Our target is the head-to-tail stopper from Brevibacterium, or possibly one domain of it, and we start with a nanobody already modelled against it.

Target sequence: MADELELFWVHKTTVRTYEGSGPFGETYAAPVDVPCFIDSTRKLVRDQTGREVVAEATIQGPVTHAAKFTPESLATINGAERTVLTVATHYSGSLGLPDHFEVTTT

Starting nanobody: QVQLVESGGGLVQPGGSLRLSCVASGFTSSVYLMNWFRQAPGKEREFVAGVFSYNGNTYYADSVKGRFTVSRDDAKNTVYLQMNSLKPEDTGVYYCKRLGPPPLLALWGQGTQVTVSS

Predicted starting complex, target first:
């Protein structure tokens, strides 16, 4: 079951985790490559401030990387940095479904 | 509505051949893992062969390597299992199972009976 989901992480994103604002502007962690699946279907989501925004992409990947994708983090898709809008983690528990994260971006 | 329909099963003598088909409809993603499983009476379903659409890689259980070949025709949304040199041990109900990217559901077909008997 879990092994089958691992096959689907056929794409890669480079994430720079948002660390906050400092005296010299926004601060981001060092870039990290994350195996993932990227779907460029547009959908409407609510960002961390509650505004409706259009997500241009969804990134899904192994749950072990979920903490890297906080709102405002930057994820690279096709050579362009995109802003993380929403983050969810899906834990199957006893249901046998694979664990993964789901992130939407600009 | 998503659907998988298997066909091509039947009665065949040892050493014979069959080709199974699994036709998929209603799916929106071209990235999928399509696996064939079989179940003999009194046994659990076991993996037979599969194909991952993204890179075309195929996978085989040891018991069928060299005898079975999985292939696909994406224009017809169909995955095939060519079964050659069939043995009585290959008898069972053959199912296709399609797995897609998250939020995925594994979907099973209804099965097609294969009987290898003299």
């Amino acid at each position: 079951m879990a092994d089958e989901l691992e096959l689907f992480w056929v794409h890669k994103t480079t994430v720079r985790t948002y660390e906050g604002s400092g005296p010299f502007g926004e601060t981001y962690a060092a870039p990290v490559d994350v195996p993932c699946f990227i779907d460029s279907t547009r959908k409407l989501v609510r960002d961390q401030t509650g505004r409706e925004v259009v997500a241009e992409a969804t990134i899904q990947g192994p749950v072990t990387h979920a903490a890297k994708f906080t709102p405002e983090s930057l994820a690279t898709i096709n050579g362009a940095e995109r802003t993380v809008l929403t983050v969810a983690t899906h834990y199957s528990g006893s249901l046998g479904l694979p664990d993964h994260f789901e992130v939407t971006t600009t | 509505q998503v659907q998988l329909v298997e066909s091509g099963g039947g009665l065949v003598q040892p050493g014979g051949s069959l080709r199974l088909s699994c036709v998929a409809s209603g799916f929106t993603s071209s990235v999928y893992l399509m696996n064939w499983f079989r179940q003999a009476p009194g046994k659990e379903r076991e993996f037979v062969a599969g194909v991952f659409s993204y890179n075309g890689n195929t996978y085989y259980a040891d018991s069928v390597k060299g005898r079975f070949t999985v292939s696909r025709d994406d224009a017809k949304n169909t995955v095939y299992l060519q079964m050659n040199s069939l043995k009585p041990e290959d008898t069972g109900v053959y199912y296709c199972k399609r797995l897609g990217p998250p939020p995925l559901l594994a979907l099973w077909g209804q099965g097609t009976q294969v009987t290898v008997s003299s």

Every structure here comes from a computer model, and every effect on binding is predicted from those structures, not measured. Numbering runs sequentially along each chain rather than following an antibody scheme.

The nanobody sits against a short helical stretch near the target's N terminus. In CDR1, Val31 rests on target Phe8 and Phe37, Leu33 covers target Glu4, Leu7 and Phe8, and Asn35 hydrogen-bonds to that glutamate. In CDR2, Phe52 and Tyr54 meet target Val10. In CDR3, Lys97 forms a salt bridge with target Glu4, Leu99 and Pro101 flank target Phe8, and Pro102 nestles among target Leu5, Trp9, Gln60 and His100.

Each mutant is made from, and compared with, the best design so far, which we call the parent.

## Mutant 1: G100D

We begin with G100D, at a CDR3 glycine that only grazes target Phe8. With this edit, the binder's hold on the target is predicted to stay about the same, so we keep the parent.

The aspartate also just grazes that ring. Elsewhere, binder Tyr54 gains a hydrogen bond to target His11, and binder Tyr59 and Leu104 meet target Leu7 and Phe8, respectively, with no evident benefit.

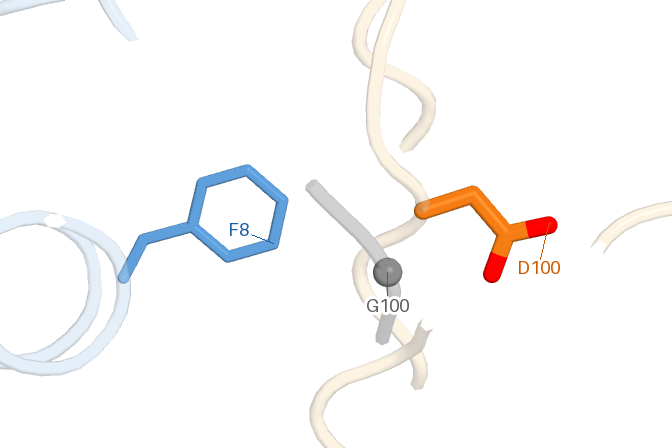
G100D beside target Phe8, with the old residue in gray, the new side chain in orange and the target in blue. These views use one predicted model apiece and draw its polar contacts as dashes; only those that persist from model to model count as bonds in the text.

## Mutant 2: V31S, K97S, P101I

V31S and P101I replace two residues lying against target Phe8 and Phe37, while K97S removes the lysine paired with target Glu4. This mutant is predicted to bind less strongly than the parent.

It has no reliable docked position, so we cannot read new contacts. Losing a charge pair while disturbing the cover on two aromatic rings could explain the result.

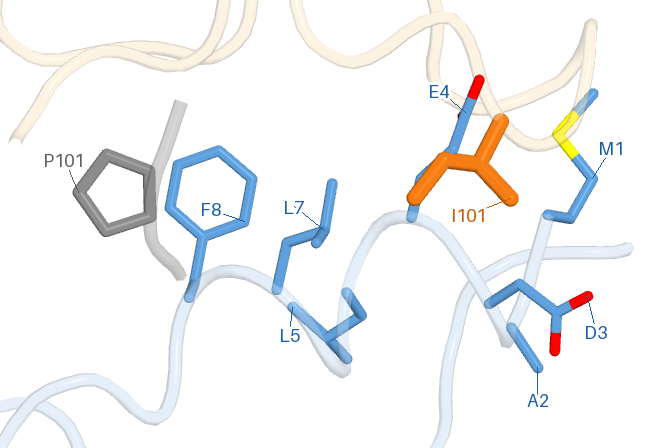
P101I, laid onto the parent's pose, near target Glu4, Leu5, Leu7 and Phe8.

## Mutant 3: F52L, Y54H, L104V

F52L changes the ring over target Leu7, Phe8 and Val10, Y54H changes another on Val10, and L104V shortens a residue brushing target Leu5. The predicted consequence for complex formation is a loss.

Again the placement is uncertain. All three side chains shrink, perhaps leaving the hydrophobic patch poorly covered.

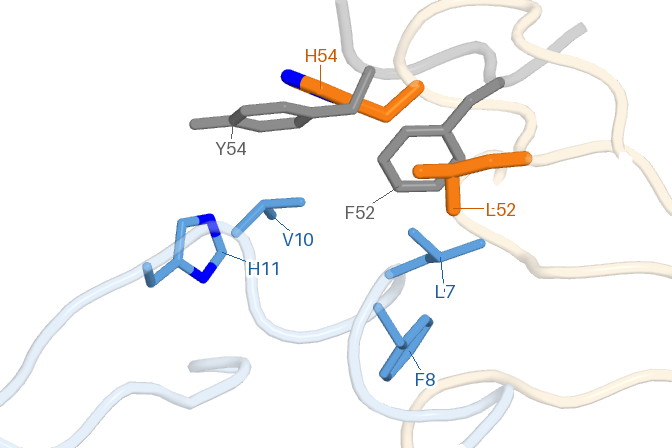
F52L and Y54H beside target Leu7, Phe8, Val10 and His11.

## Mutant 4: L33P, Y54R, P101G

L33P replaces the leucine spanning target Glu4, Leu7 and Phe8. With it come Y54R, at target Val10, and P101G, at target Phe8 and Phe37. Given these edits, the hold is expected to loosen.

No convincing complex emerges. Proline may distort the backbone at 33, and glycine removes a contact surface while making CDR3 more flexible, but we cannot separate the effects.

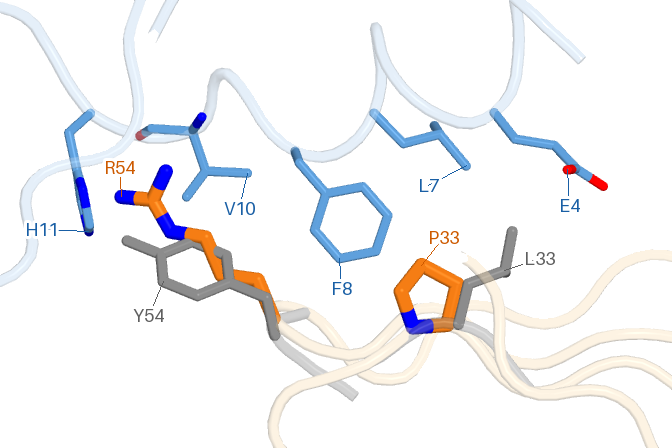
L33P and Y54R, laid onto the parent's pose, near target Glu4, Leu7, Phe8, Val10 and His11.

## Mutant 5: V31L, L33F, L99N

V31L, L33F and L99N all alter side chains that touch target Phe8; the two leucines also touch target Glu4. Binding is predicted to be weaker than the parent's.

The model cannot place this mutant with confidence. Two larger side chains may crowd the helix, while asparagine offers a polar group to a greasy ring.

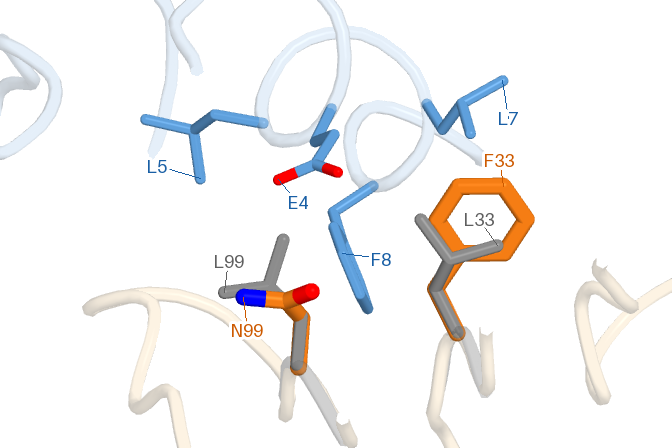
L33F and L99N, laid onto the parent's pose, near target Glu4, Leu5, Leu7 and Phe8.

## Mutant 6: N35R, K97I, L99W

N35R, K97I and L99W replace, in turn, a hydrogen bond, a salt bridge and a packing contact to target Glu4. For the complex, the prediction is a loss.

There is no dependable pose to inspect. Arginine could in principle stand in for the lost lysine, but it and tryptophan may be too bulky together.

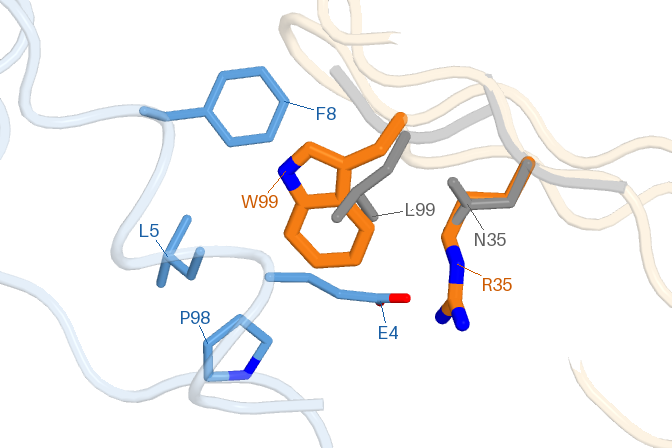
L99W and N35R, laid onto the parent's pose, near target Glu4, Leu5, Phe8 and Pro98.

## Mutant 7: M34T, G100E, L105S

M34T and L105S change residues with no consistent target contact, and G100E revisits the glycine near target Phe8. With all three present, the predicted grip is roughly unchanged, and the parent stays.

Binder Thr34 and Glu100 make no lasting contact, and Ser105 only brushes target Leu97. Binder Tyr54 and Tyr59 again reach target His11 and Leu7, while binder Leu33 leaves target Glu4. The edits probably lie too far out to matter much.

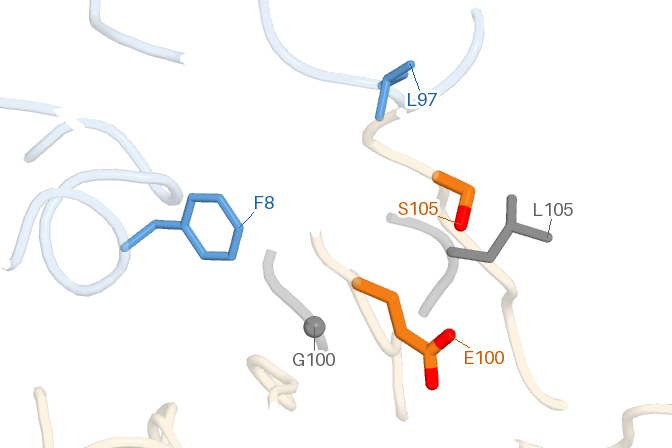
L105S and G100E with target Phe8 and Leu97.

## Mutant 8: N35F

N35F exchanges the asparagine hydrogen-bonded to target Glu4 for an aromatic ring. The mutant is predicted to bind far more strongly, and it becomes the parent.

Binder Phe35 lies against target Glu4 and Leu7, and plausibly fills space that asparagine leaves open. Binder Leu33 gives up its packing with target Glu4, as does Pro102 with target Gln60. Binder Tyr54, Tyr59 and Leu104 make the same gains as in mutant 1, where they bring no advantage, so the ring itself is the likelier explanation.

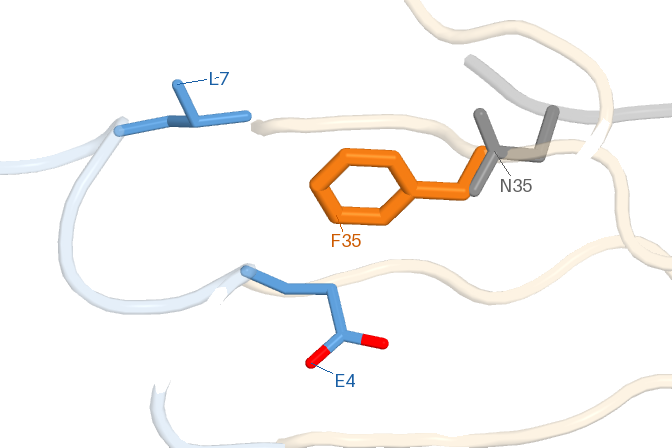
N35F beside target Glu4 and Leu7.

## Mutant 9: F35K, P103T, L104F

F35K replaces that new ring. P103T changes a proline now touching target His90, and L104F changes a leucine now set among target Phe8, Trp9, Gln60, Pro98 and His100. The computed result is a gain in binding, and all three edits go forward.

Binder Lys35 both lies along target Glu4 and forms a salt bridge with it, so its long chain may keep some of the ring's benefit while adding charge. Binder Phe104 loses the leucine's backbone hydrogen bond to target His100 but extends to target Leu5. Binder Thr103 makes only glancing contacts, and Tyr54 lets go of target His11. No single edit can claim the credit.

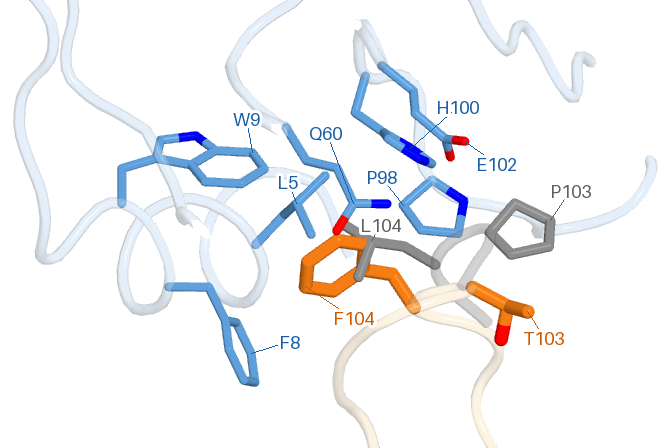
L104F and P103T with target Leu5, Phe8, Trp9, Gln60, Pro98 and His100.

## Mutant 10: V31T

V31T puts a hydroxyl on the residue touching target Phe8 and Phe37. With threonine here, the hold is predicted to remain much as it is, and we keep valine.

Threonine touches the same two rings, presumably because it has nearly the same branched shape.

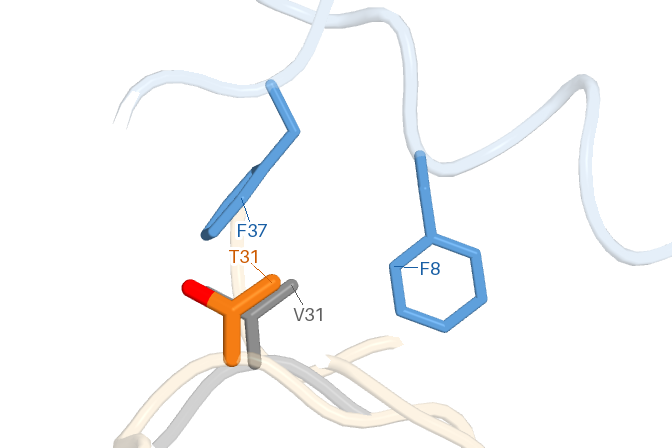
V31T against target Phe8 and Phe37.

## Mutant 11: Y32N, Y54N, P102N

Y32N replaces a tyrosine skimming target Phe8, Y54N a tyrosine resting on target Val10, and P102N the proline whose backbone hydrogen-bonds to target Gln60. Predicted binding is far weaker than the parent's.

The backbone bond survives and binder Asn32 still skims the target, but Asn54 now hardly reaches target Val10. That change seems small for such a drop; losing two aromatic rings and a proline may also unsettle the loops.

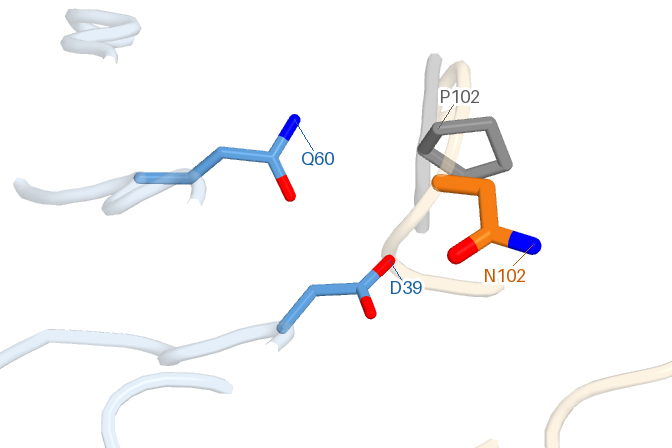
P102N near target Asp39 and Gln60.

## Mutant 12: P102Y

P102Y changes only that proline beside target Gln60. The modelled effect on the complex is a loss.

Binder Tyr102 keeps the backbone bond, and adds both packing and a hydrogen bond with target Asp39. The contacts therefore do not explain the outcome. Proline may help by holding CDR3 in shape, which would fit the asparagine mutant too.

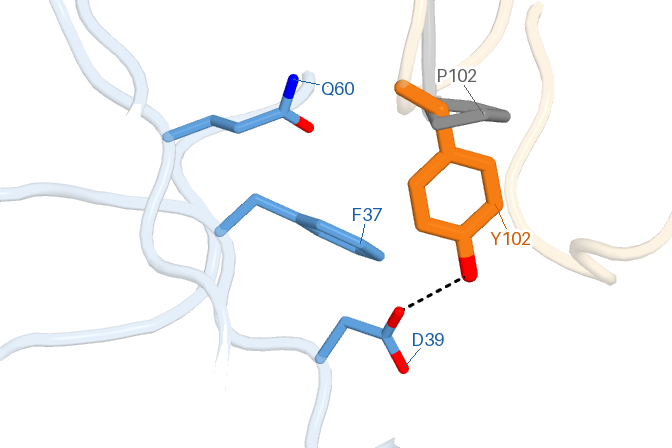
P102Y with target Phe37, Asp39 and Gln60.

## Mutant 13: G100S

G100S adds a small side chain where glycine skirts target Phe8. The hold is expected to be about equal, so the parent stands.

Serine makes the same faint contact. Together with aspartate and glutamate earlier, it suggests a tolerant position.

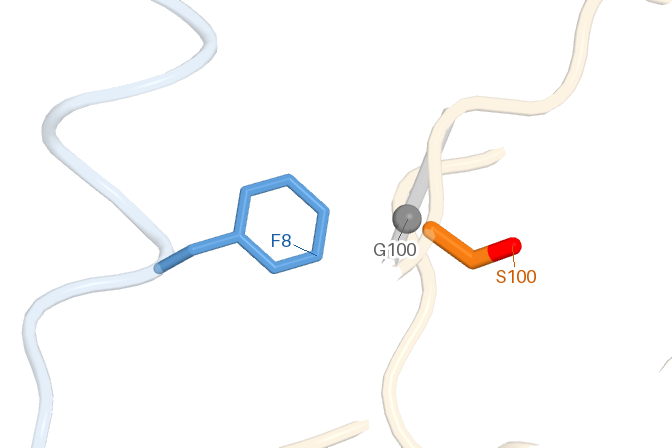
G100S beside target Phe8.

## Mutant 14: T103I, L105I, A106V

T103I alters a residue just reaching target Pro98 and His100, L105I one now resting on target Leu97, and A106V one with no regular contact. This mutant is predicted to bind less well than the parent.

All three new side chains only brush the target, and the packing on target Leu97 thins. Branched, greasy side chains seem to find little to fill here, though any of the three could be responsible.

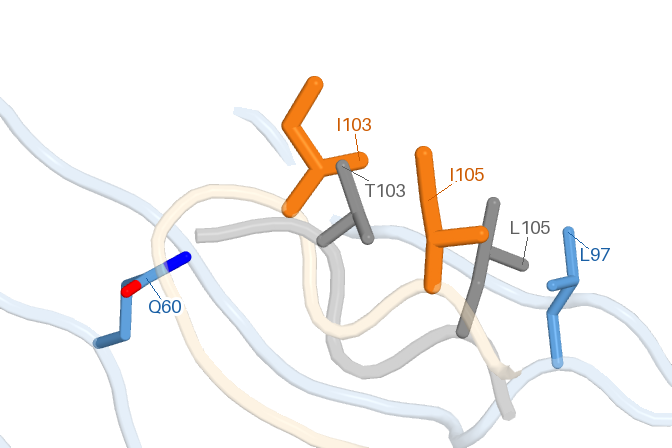
L105I and T103I with target Gln60 and Leu97.

## Mutant 15: T103P, F104L, L105I

T103P restores proline at a lightly touching position, F104L restores leucine in the pocket around target Trp9, and L105I changes the contact with target Leu97. The predicted consequence is a large loss.

None of the three keeps a stable contact. Binder Pro102 settles against target Gln60 and His100, but binder Leu33 loses target Leu7, and binder Lys97 loses its salt bridge. Leucine occupies the pocket in mutant 8, so size alone is an unlikely cause; this combination probably shifts the loop.

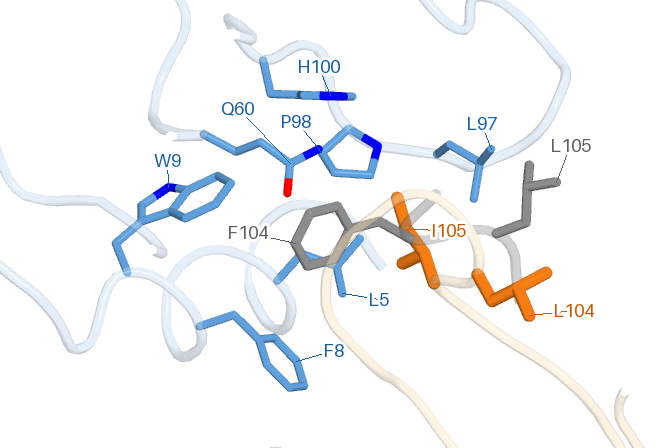
F104L and L105I with target Leu5, Phe8, Trp9, Gln60, Leu97 and His100.

## Mutant 16: L33H, F52T, T103I

L33H and F52T replace two residues covering target Leu7 and Phe8, and T103I returns to the edge by target His100. With these edits, the hold is predicted to loosen greatly.

The model finds no trustworthy arrangement. Two polar replacements over the hydrophobic patch are the likeliest cause, though neither is tested alone.

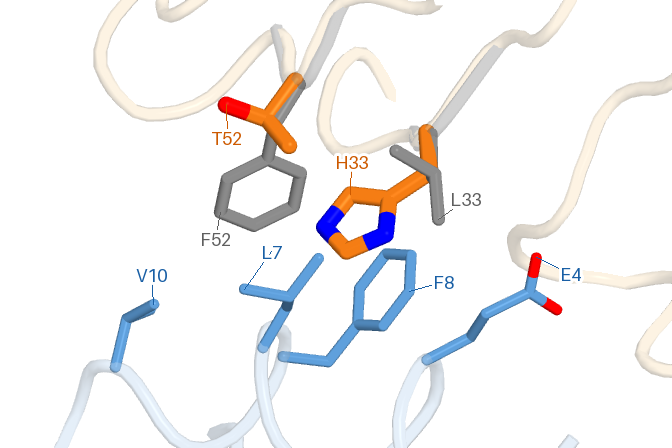
L33H and F52T, laid onto the parent's pose, near target Glu4, Leu7, Phe8 and Val10.

## Mutant 17: V31T, L105I, A106H

V31T revisits the contact with target Phe8 and Phe37, L105I the one with target Leu97, and A106H an alanine without a steady partner. The mutant is predicted to bind more strongly than the parent, and we adopt all three edits.

Binder Thr31 keeps both contacts, Ile105 grazes target Ser92, and His106 lies against target Met1. Binder Leu99 gains target Leu5, while Phe104 loses target Pro98. Since V31T alone is neutral and L105I also appears in two weaker mutants, the histidine is an attractive explanation, but it is never isolated.

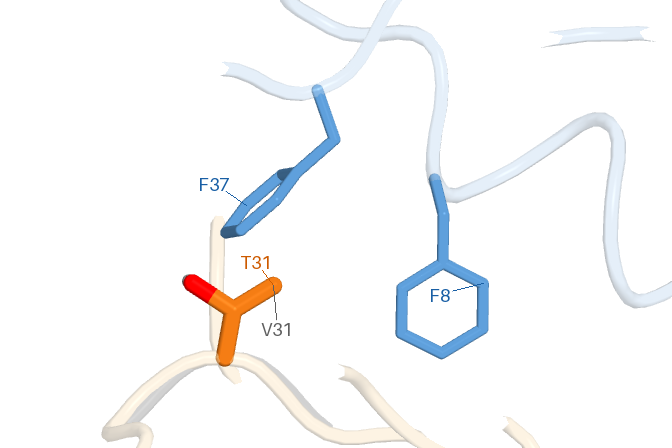
V31T beside target Phe8 and Phe37.

## What this target wants

Mutant 17 is the best design overall, with a confidently modelled interface and predicted binding far stronger than at the start. It carries V31T, N35K, P103T, L104F, L105I and A106H.

Final nanobody: QVQLVESGGGLVQPGGSLRLSCVASGFTSSTYLMKWFRQAPGKEREFVAGVFSYNGNTYYADSVKGRFTVSRDDAKNTVYLQMNSLKPEDTGVYYCKRLGPPTFIHLWGQGTQVTVSS

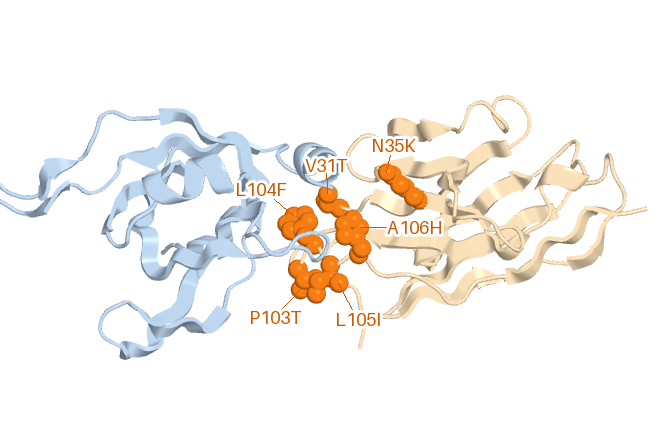
The final complex, with the target pale blue, the binder pale orange and side chains that differ from the start as orange spheres.

The predictions favor a close hydrophobic cover over target Leu7, Phe8, Val10 and Phe37, supplied by binder Leu33, Phe52, Tyr54, Leu99 and Pro101, with valine or threonine at 31. Around target Glu4, they favor lysine at binder position 97 and a side chain longer than asparagine at 35: phenylalanine helps by itself, and lysine features in the best combination.

In CDR3, they favor proline at 102 and, as parts of combined edits, phenylalanine at 104 in the pocket around target Trp9 and histidine at 106 against target Met1. Binder position 100 tolerates the polar residues tried but gains nothing from them.

They argue against replacing several central contacts at once, especially with smaller or more polar residues, and against changing positions 103 to 105 without regard to their neighbors. An extra hydrogen bond is not enough reason for an edit, particularly when it costs a proline that may be shaping the loop.